A nanobody against a SnoaL-like protein from Geodermatophilus

The nanobody covers a largely nonpolar surface of this SnoaL-like protein, formed by one face of a helix, neighbouring strands and loops edged with aspartates.

Target sequence: MTVSEQHDPVAAYGAAWLATDEQDRRALLARAWAPDGVYCDPLDLVTGREALAAHIAATQASLAGGRVEVTGEPTRHHDSALFHWRITDASGATVLTGLDVVQFDDAGRIRRLTGFFDDAPAAS

Starting nanobody: QVQLQESGGGLVQAGGSLRLSCAASGSISSKGMWGWYRQAPGKQREFVAISPLDRRRIAGSVKGRFTISRDNAKNTVYLQMNSLEPEDTAVYYCNVLPSSEVYWGQGTQVTVSA

In silico complex, binder last:
């Protein structure tokens, strides 16, 4: 991860999902996330940096050494961006993929994230 | 506070079937993500199946042989394992992520003899 990537709010957000040190994660979220920013995915709705940091840590723990990574290049226009992500377990096997749509505040931080899971229907 | 208890493990011959259960006590959001993971000796814990909401995702190595299901009224998730092979031998763990805290079971041993 280069320094210029950590200055980009999406890159800093992605780095927070890779961080294992809580101080590092909080520093990355302070750069990426609005103080009252809302994280919303199909499973949960979380408000603020502290709650998001806890959510990230719990998700990492559920993956038992797995990773959550932003994949590809974000698409951005006006105050919005879309990016894809992948969750892998400790062996590198894909657990889940999806995409997030984010909206930025005037300081360029994420004020709202709405996530969606990619889905592979059962053999039907 | 949530506690998980796995059951249904044991010794089975290759080609056989087992059904694992994982029951949760305490309050769980109906929106939680349930999962099954396994860990063979000397290996990393690996993904087997997840059920986010009413959906499911099965690891490629067991696709077509294993099925995950859940009974929300009983706060229980199941792993049906068919056509078992010796390489499926492992401790199987369930977890649930209802929000910002993950809960793990203590694991149940599955041993598949040749």
């Amino acid at each position: 991860m280069t320094v210029s990537e950590q200055h980009d709010p999406v890159a800093a957000y992605g780095a927070a999902w890779l961080a294992t040190d809580e101080q590092d994660r909080r520093a990355l979220l302070a750069r990426a996330w609005a103080p009252d920013g809302v994280y919303c995915d199909p499973l949960d709705l979380v408000t603020g940096r502290e709650a998001l940091a806890a959510h990230i840590a719990a998700t990492q723990a559920s993956l038992a050494g797995g990773r959550v990574e932003v994949t590809g290049e974000p698409t951005r226009h006006h105050d919005s961006a879309l990016f894809h992500w992948r969750i892998t377990d400790a062996s590198g096997a894909t657990v889940l993929t999806g995409l997030d749509v984010v909206q930025f505040d005037d300081a360029g931080r994420i004020r709202r994230l709405t996530g969606f899971f990619d889905d592979a229907p059962a053999a039907s | 506070q949530v506690q998980l208890q796995e059951s249904g493990g044991g010794l089975v011959q290759a080609g056989g079937s087992l059904r694992l259960s994982c029951a949760a006590s305490g309050s769980i959001s109906s929106k939680g993500m349930w999962g099954w993971y396994r860990q063979a000796p000397g290996k990393q814990r690996e993904f087997v199946a997840i059920s986010p909401l009413d959906r499911r995702r099965i690891a490629g190595s067991v696709k077509g042989r294993f099925t995950i299901s859940r009974d929300n009224a009983k706060n229980t998730v199941y792993l049906q394992m068919n056509s078992l092979e010796p390489e499926d031998t492992a401790v199987y763990y369930c977890n649930v992520l209802p929000s910002s805290e993950v809960y793990w079971g203590q694991g149940t041993q599955v041993t598949v003899s040749a």

Every structure and binding outcome here is computed, not measured. Numbering runs sequentially along each chain, with no antibody scheme. Each step makes swaps in the nanobody and is compared with the working design, the best so far.

1. I50Q, L53F, R55N and S100V replace Ile50 on target Val95, Leu53 on target Pro42 and Leu43, Arg55 salt-bridged to target Asp119, and Ser100 against target Ala54 and His55. Binding is expected to fall sharply. No reliable pose emerges, so no single swap can be blamed.

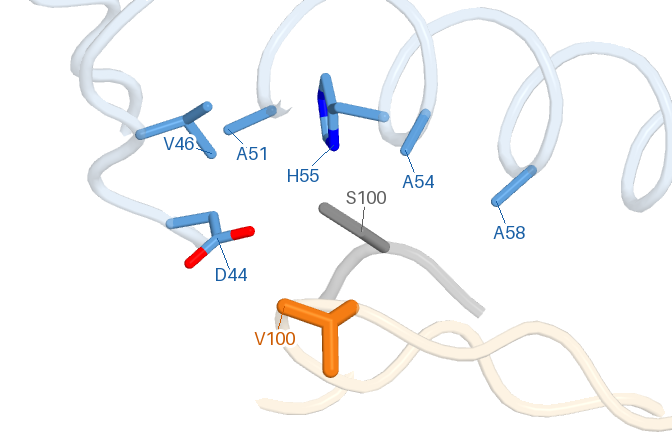
S100V overlaid on the earlier pose near target Ala54 and His55, with the old side chain gray, the new orange and the target blue. The close-ups each come from a single predicted structure, whose polar contacts are dashed; the text counts only contacts that most of the models share.

2. G32N and R57S change Gly32, which grazes target Leu43, and Arg57, which grazes target Val95 and Leu96. Predicted affinity is lost. Ser57 hydrogen-bonds to the target's Val95 backbone, but Asn32 finds no steady partner, and CDR3 loses contacts with target Asp44 and His55, perhaps the greater cost.

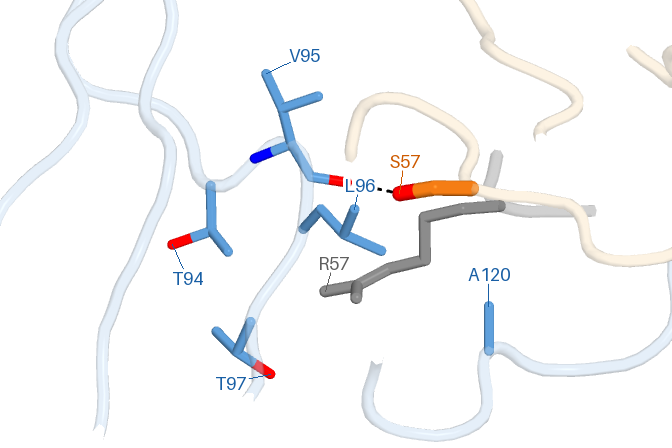
R57S near target Val95 and Leu96.

3. P52V and R55Y replace Pro52, resting on target Phe117, and the salt-bridging Arg55. The model gives impaired binding. Val52 reaches target Leu43 as well as Phe117, but Tyr55 only brushes target Asp118 and Asp119, probably giving up one interaction without supplying another.

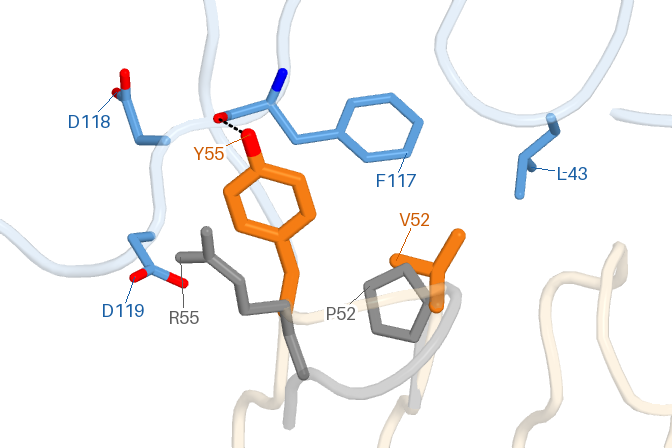
R55Y and P52V with target Leu43, Phe117 and Asp119.

4. K31R replaces a lysine skimming target Pro42 and Leu43, and P52V again replaces the proline on target Phe117. Binding is expected to increase, and both swaps are kept. Arg31 hydrogen-bonds to the target's Pro42 backbone and joins Val52 against target Leu43, which Leu53 leaves. Better coverage of this loop plausibly helps, though neither swap is isolated.

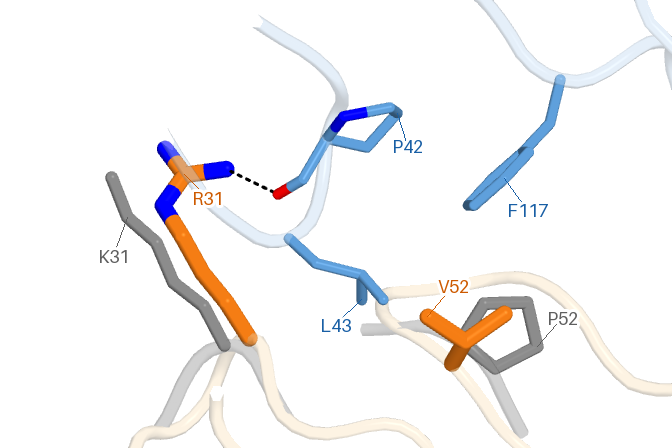
P52V and K31R with target Pro42, Leu43 and Phe117.

5. R31F, V52M, R55L and R57F replace both new residues, along with Arg55, now on target Phe117 and bonded to the Asp118 backbone, and Arg57, on target Val95. Much predicted affinity is lost, and the pose becomes uncertain. Hydrophobic side chains cannot supply the arginines' hydrogen bonds, which may contribute.

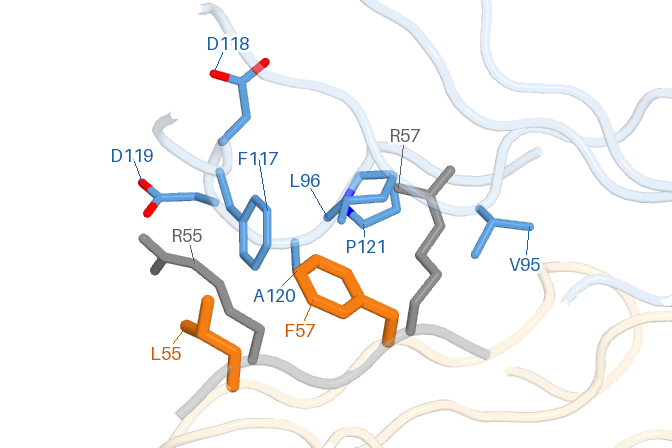
R57F and R55L near target Val95, Phe117 and Asp118.

6. M33W, R57G, L97Y and S99R alter Met33 on target Leu43, Arg57 on target Val95, Leu97 on the target helix at Ala58, Thr59 and Ser62, and Ser99, bonded to target Asp44. Modelled binding is badly impaired. Without a trustworthy pose, crowding by three larger side chains is only a guess.

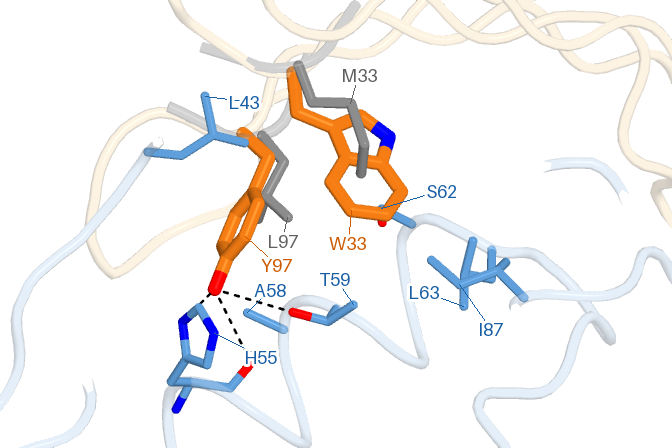
L97Y and M33W near target Leu43, Ala58 and Ser62.

7. R55I, R56T, R57T and I58Y rewrite a stretch of CDR2. Arg55 touches target Phe117 and Asp118, Arg56 grazes target Ser124, Arg57 touches target Val95, and Ile58 has no steady partner. Binding is expected to drop steeply. The model cannot place this variant dependably, leaving the cause open.

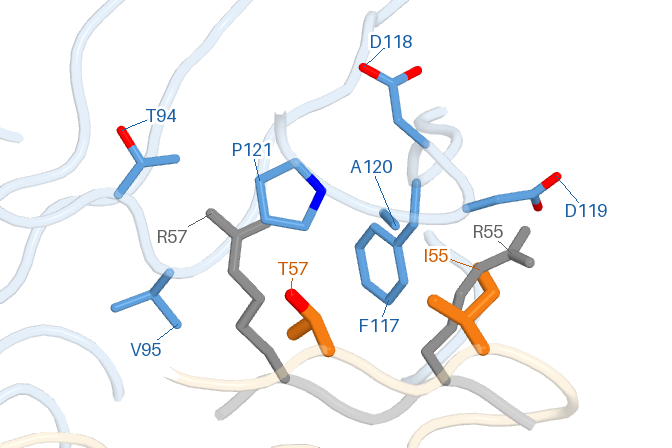
R55I and R57T near target Val95, Phe117 and Asp118.

8. R55I and R57N replace just the arginines on target Phe117 and Val95. Predicted affinity is gained, and both swaps carry forward. Ile55 lies against target Leu96 and Phe117, while Asn57 hydrogen-bonds to the target's Val95 backbone. Framework Phe47 and Trp104 gain bonds to target Asp89 and Ala61, though Ser99 loses its bond to target Asp44. A nonpolar side chain on nonpolar surface, with a small polar neighbour at the strand backbone, seems a good match. Evidently Ile55 itself is tolerable, despite step 7.

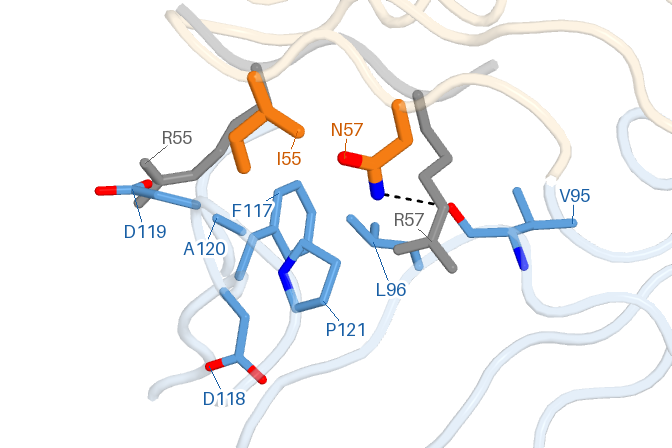
R55I and R57N with target Val95, Leu96 and Phe117.

9. G32D and S99T change the glycine near target Leu43 and the serine against target Asp44. The model reports much poorer binding. Thr99 bonds to target Asp44 and His55, and Asp32 has no steady contact, so the contacts do not explain the loss. Added negative charge near an acidic loop may be responsible.

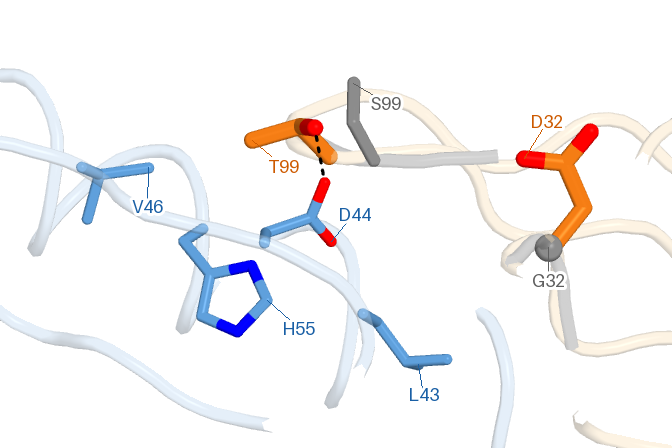
S99T and G32D near target Leu43, Asp44 and His55.

10. S30R, P98V, S99N and E101K affect the rim: Ser30 has no steady partner, Pro98 and Glu101 graze target Leu43 and Ala58 respectively, and Ser99 touches target Asp44. Binding is expected to rise, and all four join the working design. The new residues make little contact, but Ser100 gains hydrogen bonds to target Asp44 and His55, and Arg31 settles back onto target Leu43. The benefit may be indirect, through a reshaped CDR3 or extra positive charge facing an acidic target.

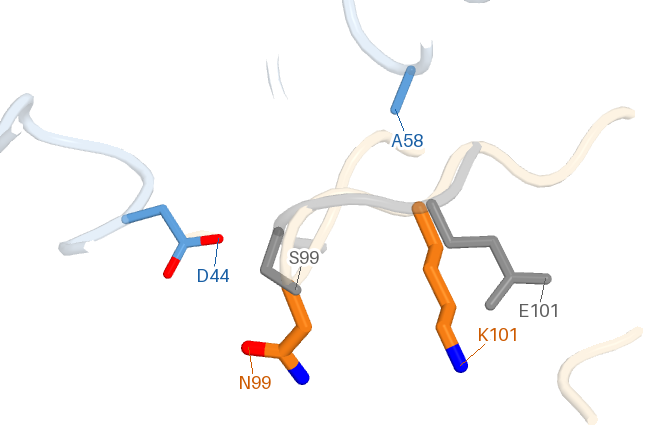
S99N and E101K near target Asp44 and Ala58.

11. I55Y, R56S, N99I and V102I replace Ile55 on target Leu96 and Phe117, Arg56 and Asn99 skimming target Ala120 and Asp44 respectively, and Val102 on target Ala58, Ala61 and Ser62. Predicted affinity suffers heavily. Tyr55 shifts to target Asp118 and Asp119, Ile102 misses target Ala58, and the Phe47 and Trp104 bonds vanish. Leaving the hydrophobic patch probably contributes.

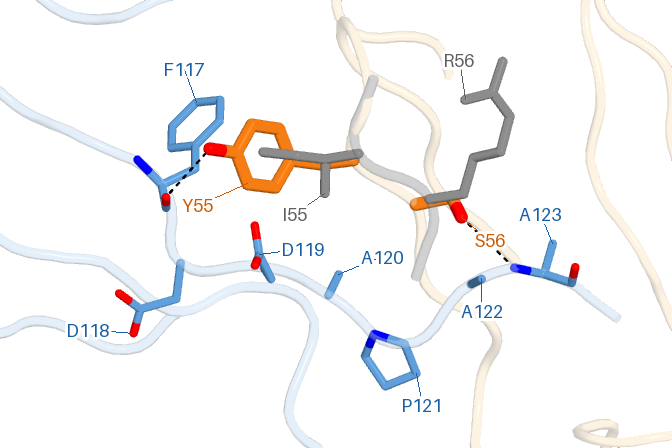
I55Y and R56S near target Phe117, Asp118 and Asp119.

12. I50G and N95T replace Ile50, on target Val95 and Leu96, and Asn95, bonded to the target's Ser62 backbone. Modelled binding is severely impaired, with no dependable pose. Glycine presumably leaves a gap, and threonine may be too short to keep the bond.

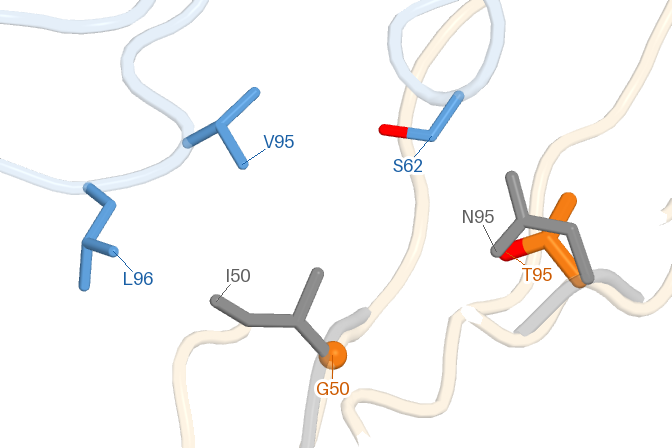
I50G and N95T overlaid on the earlier pose, with target Ser62, Val95 and Leu96.

13. G32Y and S100N change the glycine beside target Leu43 and the serine bonded to target Asp44 and His55. Binding is expected to decrease. Tyr32 adds no real contact, Asn100 holds His55 but releases Asp44, and Trp104 loses its bond. The smaller serine may fit better between its two partners.

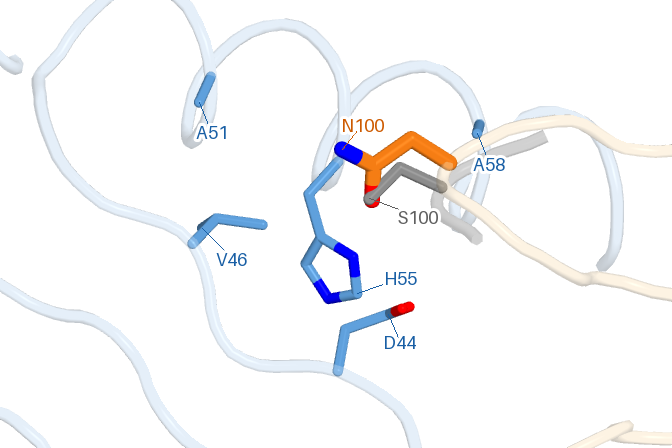
S100N with target Asp44 and His55.

14. R31W and R56V replace Arg31, on target Pro42 and Leu43, and Arg56, grazing target Ala120. Predicted affinity declines. Trp31 keeps target Leu43 but loses the Pro42 backbone bond, a likely cost. Val56 stays peripheral, and Ile50 slips off target Leu96.

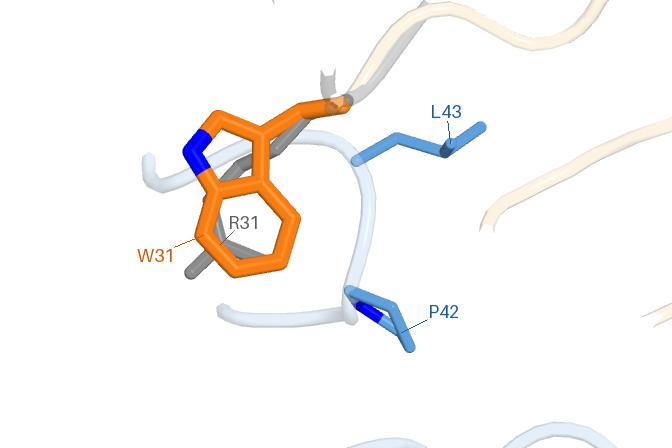
R31W with target Pro42 and Leu43.

15. G32Y and N57I alter the glycine near target Leu43 and the asparagine bonded to the target's Val95 backbone. The model gives far weaker binding. Ile57 touches target Val95 and Ala120 but cannot make that bond, while Arg31, Phe47 and Ile50 all lose contacts. Since Tyr32 also appears in the milder step 13, suspicion falls on Ile57.

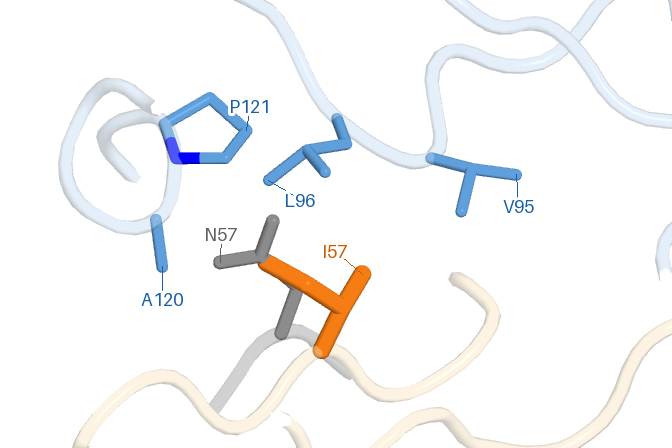
N57I with target Val95 and Ala120.

16. G32M and L97I replace the same glycine and the leucine on target Ala58 and Thr59. Binding is expected to weaken. Met32 only brushes target Leu43, Ile97 meets target Ser62 instead, and Val102 and Trp104 lose contacts with target Ala61. Isoleucine's earlier branch may sit poorly against the helix, although Met32 could share the blame.

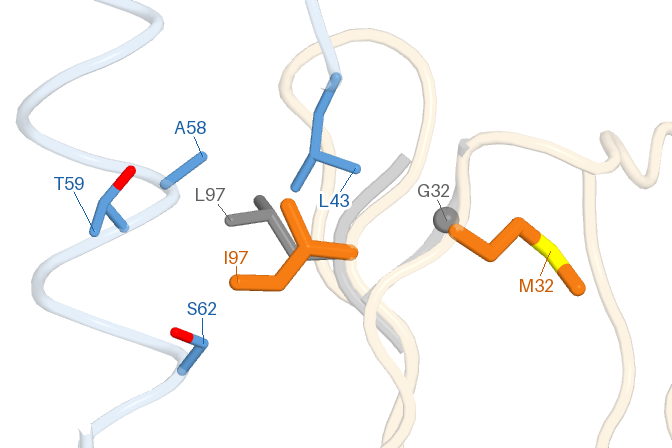
L97I and G32M near target Leu43, Ala58, Thr59 and Ser62.

17. I55Y and N57S replace Ile55, on target Leu96 and Phe117, and Asn57, bonded to target Val95. Predicted affinity is neither gained nor lost, so the working design stands. Ser57 preserves the backbone bond, and Tyr55 touches target Leu96, Asp119 and Ala120. Keeping Leu96 may be why tyrosine is tolerated here, unlike in steps 3 and 11.

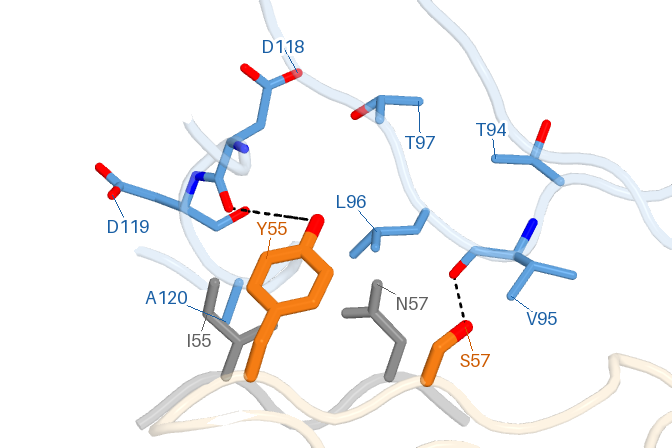
I55Y and N57S with target Val95, Leu96, Asp119 and Ala120.

The best design comes from step 10 and carries S30R, K31R, P52V, R55I, R57N, P98V, S99N and E101K. It has a confidently modelled interface and is predicted to bind far better than the start.

Final nanobody: QVQLQESGGGLVQAGGSLRLSCAASGSISRRGMWGWYRQAPGKQREFVAISVLDIRNIAGSVKGRFTISRDNAKNTVYLQMNSLEPEDTAVYYCNVLVNSKVYWGQGTQVTVSA

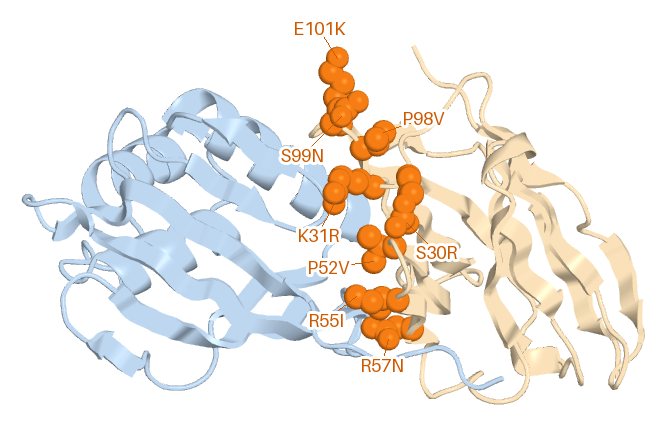
The final complex, with the target pale blue, the nanobody pale orange and changed side chains as orange spheres.

The predictions favor nonpolar cover for this target's hydrophobic patches: nanobody Met33, Val52 and Leu53 around target Pro42 and Leu43, and Phe47, Ile50, Val52 and Ile55 across target Val95, Leu96 and Phe117. Nanobody Leu97, Val102 and Trp104 cover the helix. Hydrogen bonds, many to backbone, complete the fit: Arg31 to target Pro42, Asn or Ser at 57 to target Val95, Tyr37 and Asn95 to target Ser62, and Ser100 to target Asp44 and His55. The starting salt bridge appears dispensable.

They disfavor shrinking nanobody Ile50, reshaping Leu97, enlarging Ser100, or making positions 31 and 57 hydrophobic. Gly32 seems best left alone, since every variant replacing it fares worse. Because the swaps always come in groups, each of these preferences remains an inference.